Replacements in an antibody Fv modelled against an archaeal ArsR family regulator

The starting design is an antibody Fv, set against an archaeal transcriptional regulator of the ArsR family, possibly just one domain of it. Every structure and effect here is predicted, and none comes from a binding measurement.

Target sequence: MSRCSKENLEKIKANILRIIYDESPKAISALEIANIEVRDKEFVLKLLREMEMSNLVKNVTNKFSRKSYWAMTDQTYNKYKELL

Starting design: VH: DVQLQESGPSLVKPSQTLSLTCSVTGDSITNHAWSWIRKFPGNRLEYMGYVDPNGRTIYNPSLKSRISITRDTSKNQYYLDLNSVTTEDTATYYCANHRLEYWGQGTLVTVSA VL: DIVLTQSPATLSVTPGNSVSLSCRASQSIDPFLHWYQQKSHESPRLLIKYSRVRVSGIPSRFRGRGRGTRFRLSINSVETEDFGMYFCQQNGKFILTFGGGTKLEIK

Predicted structure:
């Protein structure tokens, strides 16, 4: 399995979280995030699932969606805004 | 779909408060964050601040003692108040969503005695 | 504050030729750099978000690229409707800032 450095992974996750914050309250697809980051979509999905497990983001893919959609949890949105 | 329109006086005297309204149609203002931006003579743009979906505000530090952004959710409007204006506050004022995708048409406010 | 320096200030071009507009940030903000067009008597129009993502409805002749602190907007085969002001804008760090603009004008 190919490996990014820990510093690189944390930087990529920070960028993803910021993109999701910027799009809030509109959810953004994993595909769009991958295009922005110039990364493979499945790699981005792996990171999003890790971030979901950490309660930073939530999967909001609904009944009519062909793409996975992601949004910030309310808790994370409020904390992130305070750091601005 | 979403439309924004600025309104307010085009002339304000020095030391007074500049007050503008942004009317939003096509969505509820409680669903988004909303911004004010101004463009000075000479094509310089300045981000002024925003109000988030919960009614909380963040301001440009250069303006924070003079600026207030408020909203009235029943009218689907949000407002800019800029206190103690000088001629240097002469600019075209825009309202926009926080991602700066949808902009109002802009309103020129001249500060002159 | 992040300073965005756009160059050149003015770019004169004959329709049909291609151009590249520069925006340099005082700190790394990739990918949080966006491009706007503003024509006379109009509001700014978002062209490119996140350095490289063309907004829906924007012609494919507009392309964005960049890394770190250096960003470019390319317009292939400039059309007469493309003349106007172009601004870069960053939201990688608060406060949001704009570049000083590049005026694209007919030669």
């Amino acid at each position: 399995m190919s490996r990014c450095s820990k510093e690189n992974l944390e930087k990529i996750k920070a960028n993803i979280l910021r993109i999701i914050y910027d799009e809030s309250p509109k959810a953004i697809s994993a595909l769009e995030i991958a295009n922005i980051e110039v990364r493979d979509k499945e790699f981005v999905l792996k990171l999003l699932r890790e971030m979901e497990m950490s309660n930073l983001v939530k999967n909001v893919t609904n009944k009519f969606s062909r793409k996975s959609y992601w949004a910030m949890t309310d808790q994370t949105y409020n904390k992130y805004k305070e750091l601005l | 779909d979403v439309q924004l329109q600025e309104s307010g006086p085009s002339l304000v005297k020095p030391s007074q408060t500049l007050s503008l309204t942004c009317s939003v149609t096509g969505d509820s203002i409680t669903n988004h964050a909303w911004s004010w931006i101004r463009k000075f003579p000479g094509n310089r743009l300045e981000y002024m601040g925003y109000v988030d979906p919960n009614g909380r505000t963040i301001y440009n530090p250069s303006l924070k003692s003079r600026i207030s952004i408020t909203r009235d959710t029943s009218k689907n409007q949000y407002y800019l108040d800029l206190n103690s204006v000088t001629t240097e506050d002469t600019a075209t004022y825009y309202c926009a969503n926080h991602r700066l995708e949808y902009w109002g048409q802009g309103t020129l406010v001249t500060v002159s005695a | 504050d992040i300073v965005l320096t756009q160059s050149p200030a003015t770019l004169s071009v004959t329709p049909g030729n291609s151009v590249s507009l520069s925006c340099r940030a005082s700190q790394s903000i990739d990918p949080f750099l966006h491009w706007y067009q503003q024509k006379s008597h109009e509001s700014p129009r978002l062209l490119i978000k996140y350095s490289r993502v063309r907004v829906s409805g924007i012609p494919s002749r507009f392309r964005g690229r960049g890394r770190g602190t250096r960003f470019r907007l390319s317009i292939n085969s400039v059309e007469t409707e493309d003349f106007g002001m172009y601004f870069c804008q960053q939201n990688g760090k608060f406060i949001l800032t704009f570049g000083g603009g590049t005026k694209l004008e007919i030669k």

Numbering runs sequentially along each chain, and residues without a VH or VL label are the target's. VL F32 rests on helical N15, R18 and I19, while VL Y50 covers I19, E23 and I36 and hydrogen-bonds to E23. VL P31, R52 and V53 gather around I36. VL N91 hydrogen-bonds to R18 and D22, and VH H98 and R99 to the backbone of D22 and E23 respectively. Salt bridges join VH D52 to K81 and VL K49 to E32. Each mutant is made from, and compared with, the best design so far, called the template.

1. What follows from VH R56L + VL F32Y, in CDR-H2 and CDR-L1? Result: The mutant is a far poorer predicted binder, and no reliable pose emerges. VH R56 has no steady contact to lose, whereas VL F32 lies against N15, R18 and I19. An added hydroxyl may fit badly there, but the two replacements cannot be separated.

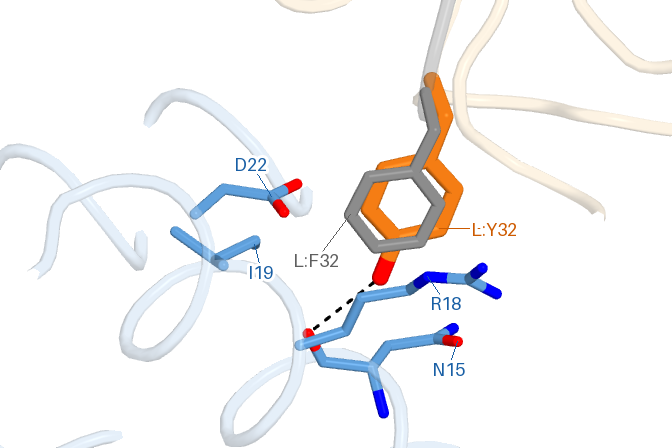
VL F32Y beside target N15, R18, I19 and D22, with the old side chain gray, the new one orange and target residues blue. Here and below, any dashes link polar atoms that lie close in one sampled model; the text goes by what most predictions agree on, which may be fewer bonds.

2. How does VL D30H + F32T, both in CDR-L1, compare? Result: It is expected to be a weaker binder. VL H30 gains a hydrogen bond to E37, but the small VL T32 gives up the ring's packing and only grazes D22. VL R52 shifts its hydrogen bonding from I36 to N35, and VL V53 leaves I36. The lost ring is a plausible cause, though not isolated.

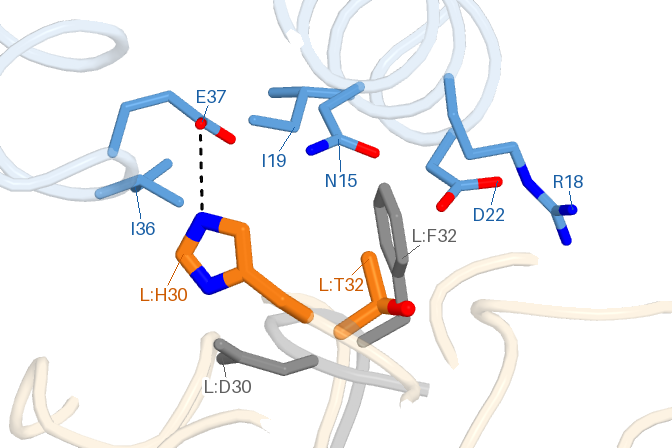
VL F32T + D30H with target N15, R18, I19, D22, I36 and E37.

3. What does VL N91S do in CDR-L3? Result: It is predicted to be neutral and is not kept. The backbone of this residue still bonds to R18, but the shorter serine drops the hydrogen bond to D22, apparently at little cost in this template.

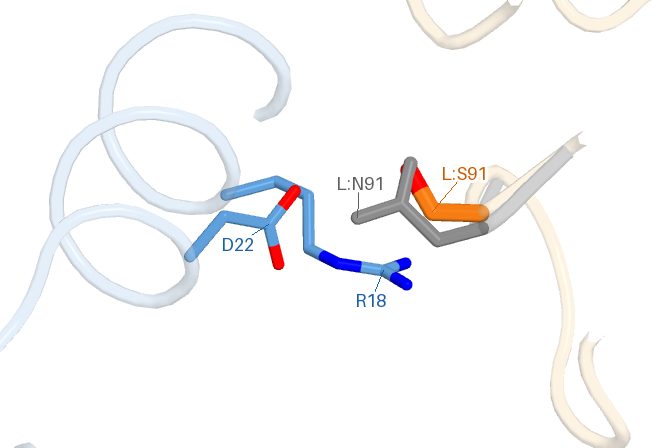
VL N91S with target R18 and D22.

4. What is the effect of VL F94Y, further along CDR-L3? Result: Mutant and template are about level by the score, so the template stands. Neither ring holds a steady contact with the target, which probably leaves the added hydroxyl nothing to help or hinder.

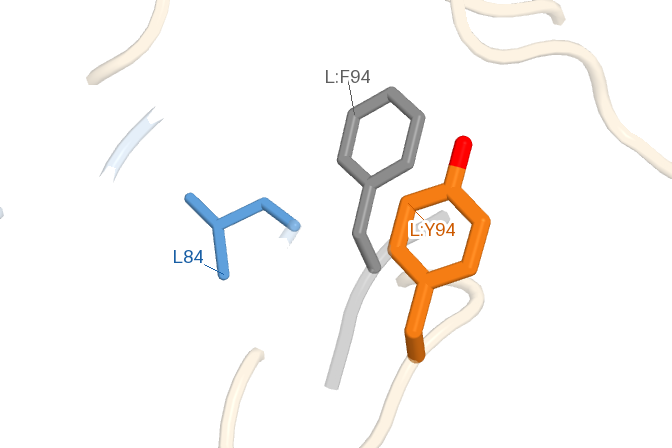
VL F94Y with target L84.

5. How does VL F32Q fare alone? Result: The replacement is predicted to be deleterious. Glutamine merely brushes R18 and D22, where phenylalanine packs against N15, R18 and I19. This isolates the position and suggests that a flexible polar chain cannot stand in for a flat, nonpolar face on this helix.

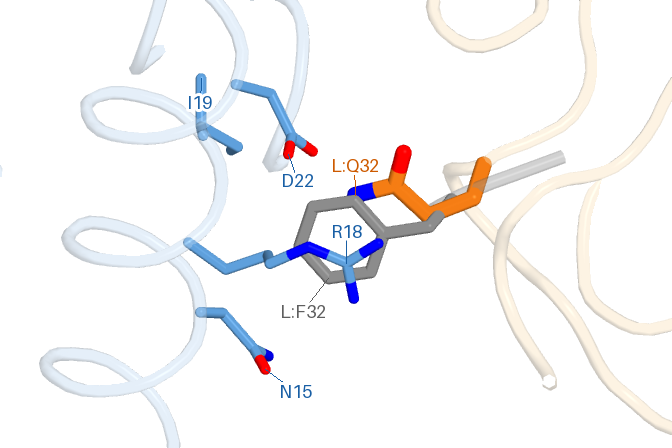
VL F32Q with target N15, R18, I19 and D22.

6. What happens with VH R99Y in CDR-H3? Result: This mutant is far inferior by the score, and its placement on the target is uncertain. The arginine lies along D22 and E23 and bonds to the backbone of E23. Its positive charge and flexible reach presumably suit this acidic patch in a way that a rigid, neutral ring does not.

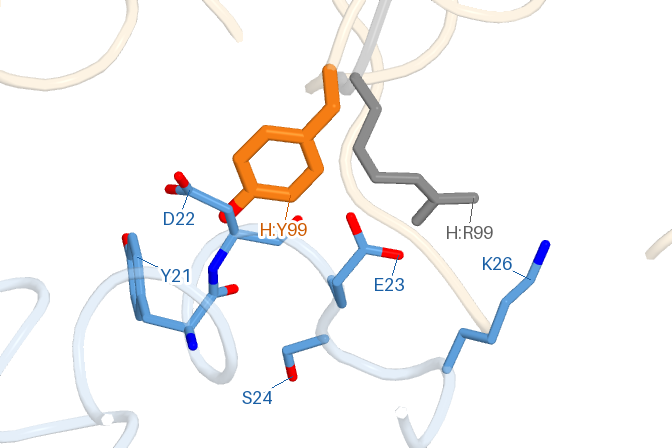
VH R99Y, laid onto the template's pose, with target Y21, D22, E23, S24 and K26.

7. How does VH D52T + VH R56L + VL R52Y compare? Result: It is a poorer predicted binder. VH T52 forfeits the salt bridge to K81, and VH L56 hardly reaches E82. VL Y52 packs on N35 and I36 and bonds to their backbone, but no longer covers V38. New contacts appear at E82 and L84, while VH R99 loses its packing on E23. The missing charge pair may outweigh the gains. Since VH L56 allows a pose here, suspicion in mutant 1 leans toward VL F32Y.

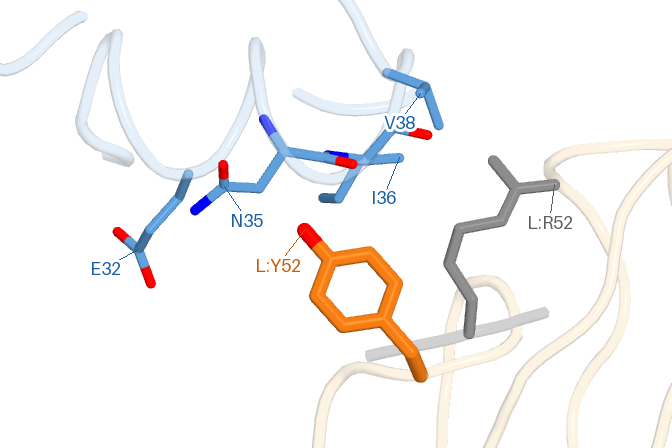
VL R52Y with target E32, N35, I36 and V38.

8. What does VH H32D do in CDR-H1? Result: It is predicted to be beneficial, and the mutant becomes the template. Histidine only skims P25, and aspartate only skims S24 and P25. The new contacts lie nearby, with VH P53 packing on P25 and VH R99 on K26. The smaller, acidic residue may let the binder settle closer to this lysine-bearing loop.

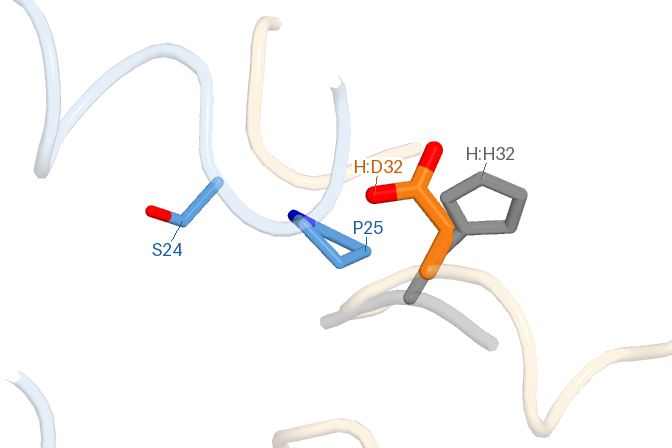
VH H32D with target S24 and P25.

9. What comes of VH D52E in CDR-H2? Result: Weaker binding is expected. Glutamate keeps the salt bridge to K81 but lacks the aspartate's packing against that lysine. Charge alone seems insufficient, and the extra methylene probably spoils a close fit.

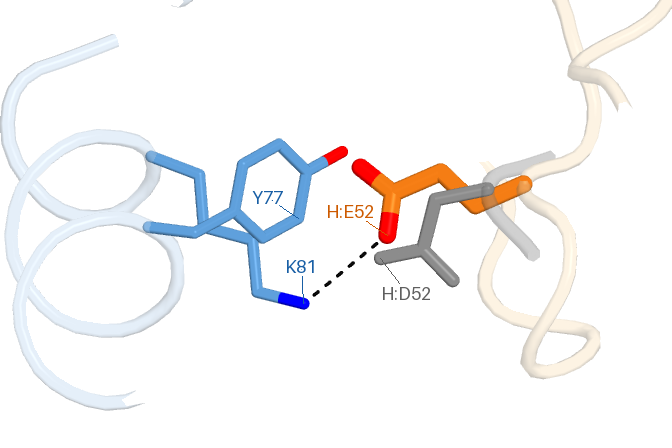
VH D52E with target Y77 and K81.

10. How does VL N91S fare now that the template carries VH D32? Result: The mutant is superior by the score and becomes the template. This time serine keeps the hydrogen bonds to both R18 and D22, and VL F94 comes to rest on L84. The VL K49 salt bridge to E32 and a bond from VH R99 to the S24 backbone disappear. The contacts do not fully explain the gain, but comparison with mutant 3 shows that a replacement's predicted value can depend on its background.

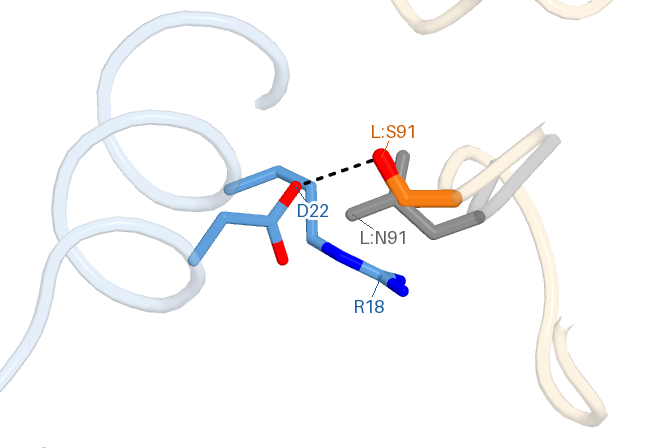
VL N91S with target R18 and D22.

11. What follows from VH P53R + VL S91E + VL F94T? Result: The combination is predicted to be strongly deleterious, leaving no dependable pose. In the template, VH P53 packs on P25, VL F94 packs on L84, and VL S91 bonds to R18 and D22. A glutamate beside D22 could be repelled, and threonine offers L84 less nonpolar surface, but no single replacement can be blamed.

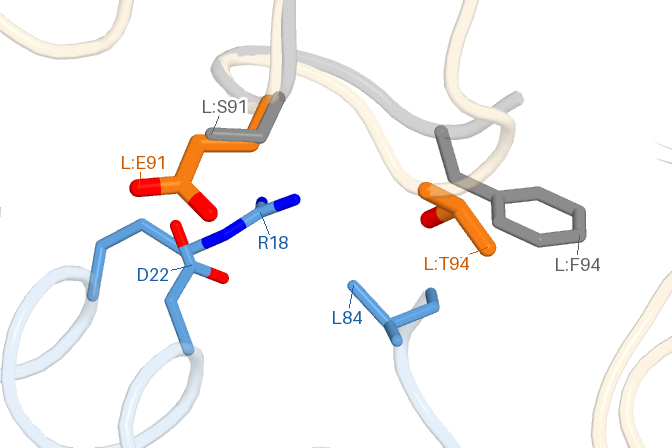
VL S91E + F94T, laid onto the template's pose, with target R18, D22 and L84.

12. How does VL Y50F + R52K + G92H, spanning CDR-L2 and CDR-L3, compare? Result: It is expected to be a much weaker binder. VL F50 still covers I19, E23 and I36 but has no hydroxyl to bond to E23. VL K52 trades packing on V38 for a bond to the N35 backbone, and the backbone of VL H92 bonds to R18. Losing the hydroxyl is a plausible cost, though it is not tested alone and the contacts do not readily explain so large a drop.

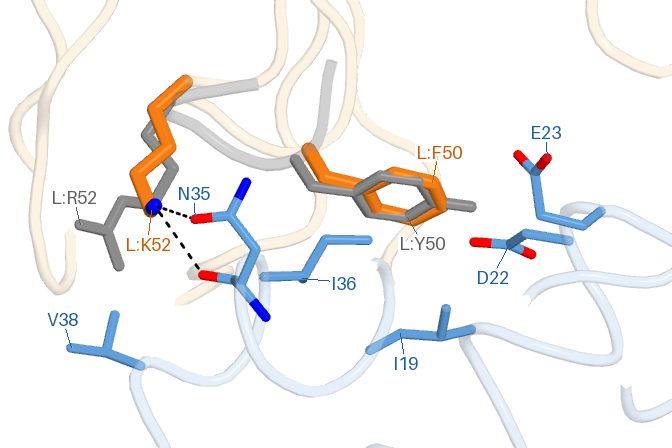
VL Y50F + R52K with target I19, D22, E23, N35, I36 and V38.

13. What is the effect of VH A33F + R56G, in CDR-H1 and CDR-H2? Result: The mutant is a better predicted binder, and both replacements enter the template. Where alanine scarcely reaches P25, VH F33 packs against S24, P25 and Y77, and VH Y50 and D52 gain hydrogen bonds to Y77. VH G56 gives up the arginine's bond to N78 in the template. A ring bridging the loop and the Y77 helix is an attractive explanation, but the credit belongs to the pair.

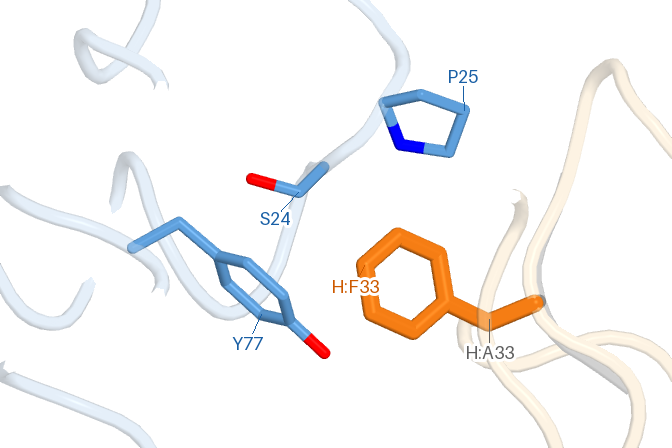
VH A33F with target S24, P25 and Y77.

14. What does VL Y50V do in CDR-L2? Result: Binding is predicted to be far weaker, and the model cannot place the mutant with confidence. Tyrosine spans I19, E23 and I36 and bonds to E23. Valine is nonpolar, but probably too short to cover that surface, and it has no hydroxyl.

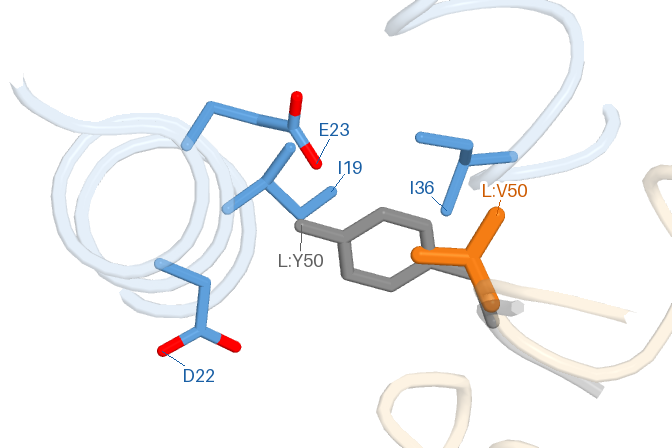
VL Y50V, laid onto the template's pose, with target I19, D22, E23 and I36.

15. How does VH G56K fare in CDR-H2? Result: It is inferior by the score. Like glycine, lysine makes only glancing contact with K81. Elsewhere, VH Y50 loses its bond to Y77 and VH H98 its hold on Y21, although VL R52 regains V38. A long, positive side chain near K81 may unsettle this side of the interface.

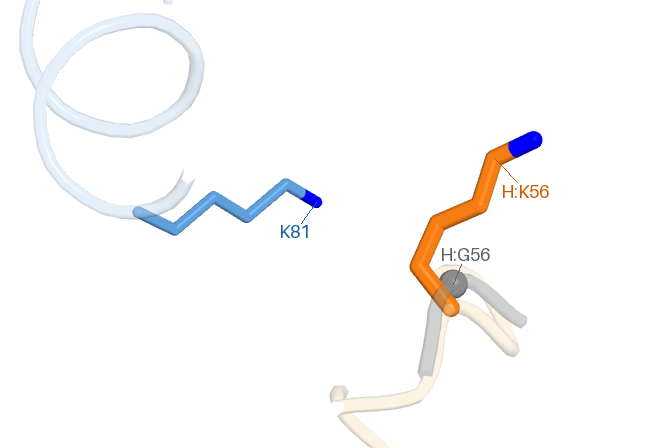
VH G56K with target K81.

16. What comes of VL Y50A? Result: This is a much poorer predicted binder, with no credible pose. Alanine removes both the ring that lies over I19 and I36 and the hydroxyl that bonds to E23. Together with the valine and phenylalanine mutants, it suggests that the site needs the whole tyrosine.

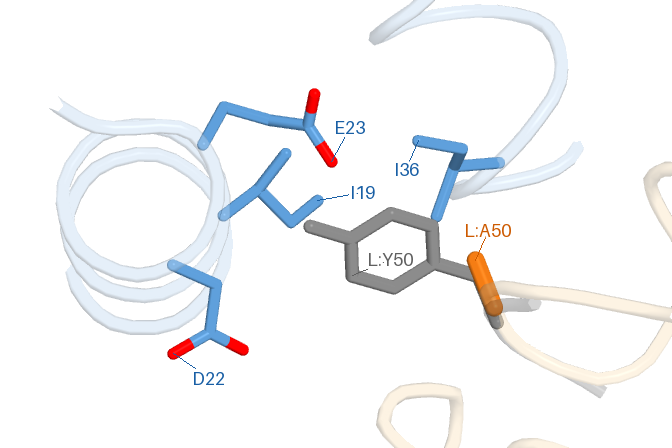
VL Y50A, laid onto the template's pose, with target I19, D22, E23 and I36.

17. What happens with VH P53T + VL D30N + VL K93G? Result: The mutant is expected to be a stronger binder, and all three replacements are kept. VL K93 hardly touches R18, whereas the backbone of VL G93 bonds to it. VH T53 and VL N30 only brush P25 and N15 respectively. VL R52 gains a bond to N35, though VH E101 comes close to the like-charged E23 and VL K49 loses a salt bridge to that residue. Removing a positive charge near R18 and freeing the backbone may help, but no replacement is isolated.

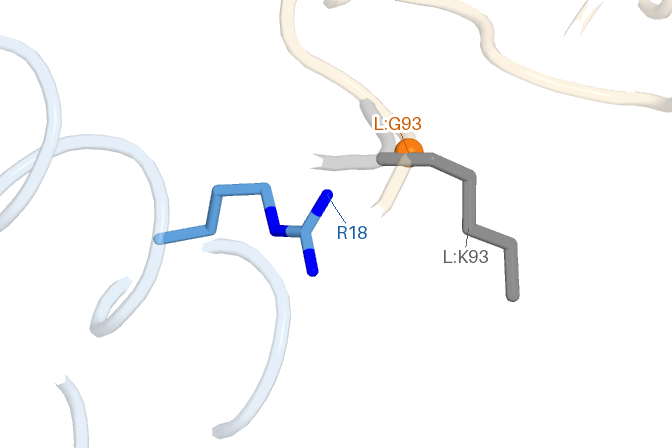
VL K93G with target R18.

The best design overall is mutant 17, which carries VH H32D + A33F + P53T + R56G and VL D30N + N91S + K93G. It is a far better predicted binder than the start, and its interface is modelled with confidence.

Final design: VH: DVQLQESGPSLVKPSQTLSLTCSVTGDSITNDFWSWIRKFPGNRLEYMGYVDTNGGTIYNPSLKSRISITRDTSKNQYYLDLNSVTTEDTATYYCANHRLEYWGQGTLVTVSA VL: DIVLTQSPATLSVTPGNSVSLSCRASQSINPFLHWYQQKSHESPRLLIKYSRVRVSGIPSRFRGRGRGTRFRLSINSVETEDFGMYFCQQSGGFILTFGGGTKLEIK

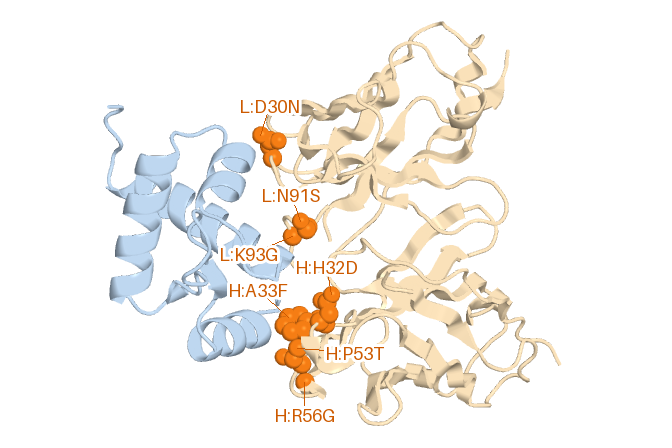
The whole final complex, with the target pale blue, the binder pale orange and side chains that differ from the start as orange spheres.

For this target, the predictions favor keeping three anchors: phenylalanine at VL 32 against N15, R18 and I19, tyrosine at VL 50 across I19, E23 and I36, and arginine at VH 99 beside E23 and K26. They also favor a short acid at VH 52 to pair with K81, and aspartate at VH 32 by P25. With that aspartate present, serine is preferred at VL 91, where it bonds to R18 and D22. Phenylalanine at VH 33, against P25 and Y77, and glycine at VL 93, by R18, appear helpful, though each is tested only in combination. The predictions argue against shrinking VL 50, making VL 32 polar, putting tyrosine at VH 99, lengthening the acid at VH 52, or placing lysine at VH 56 near K81.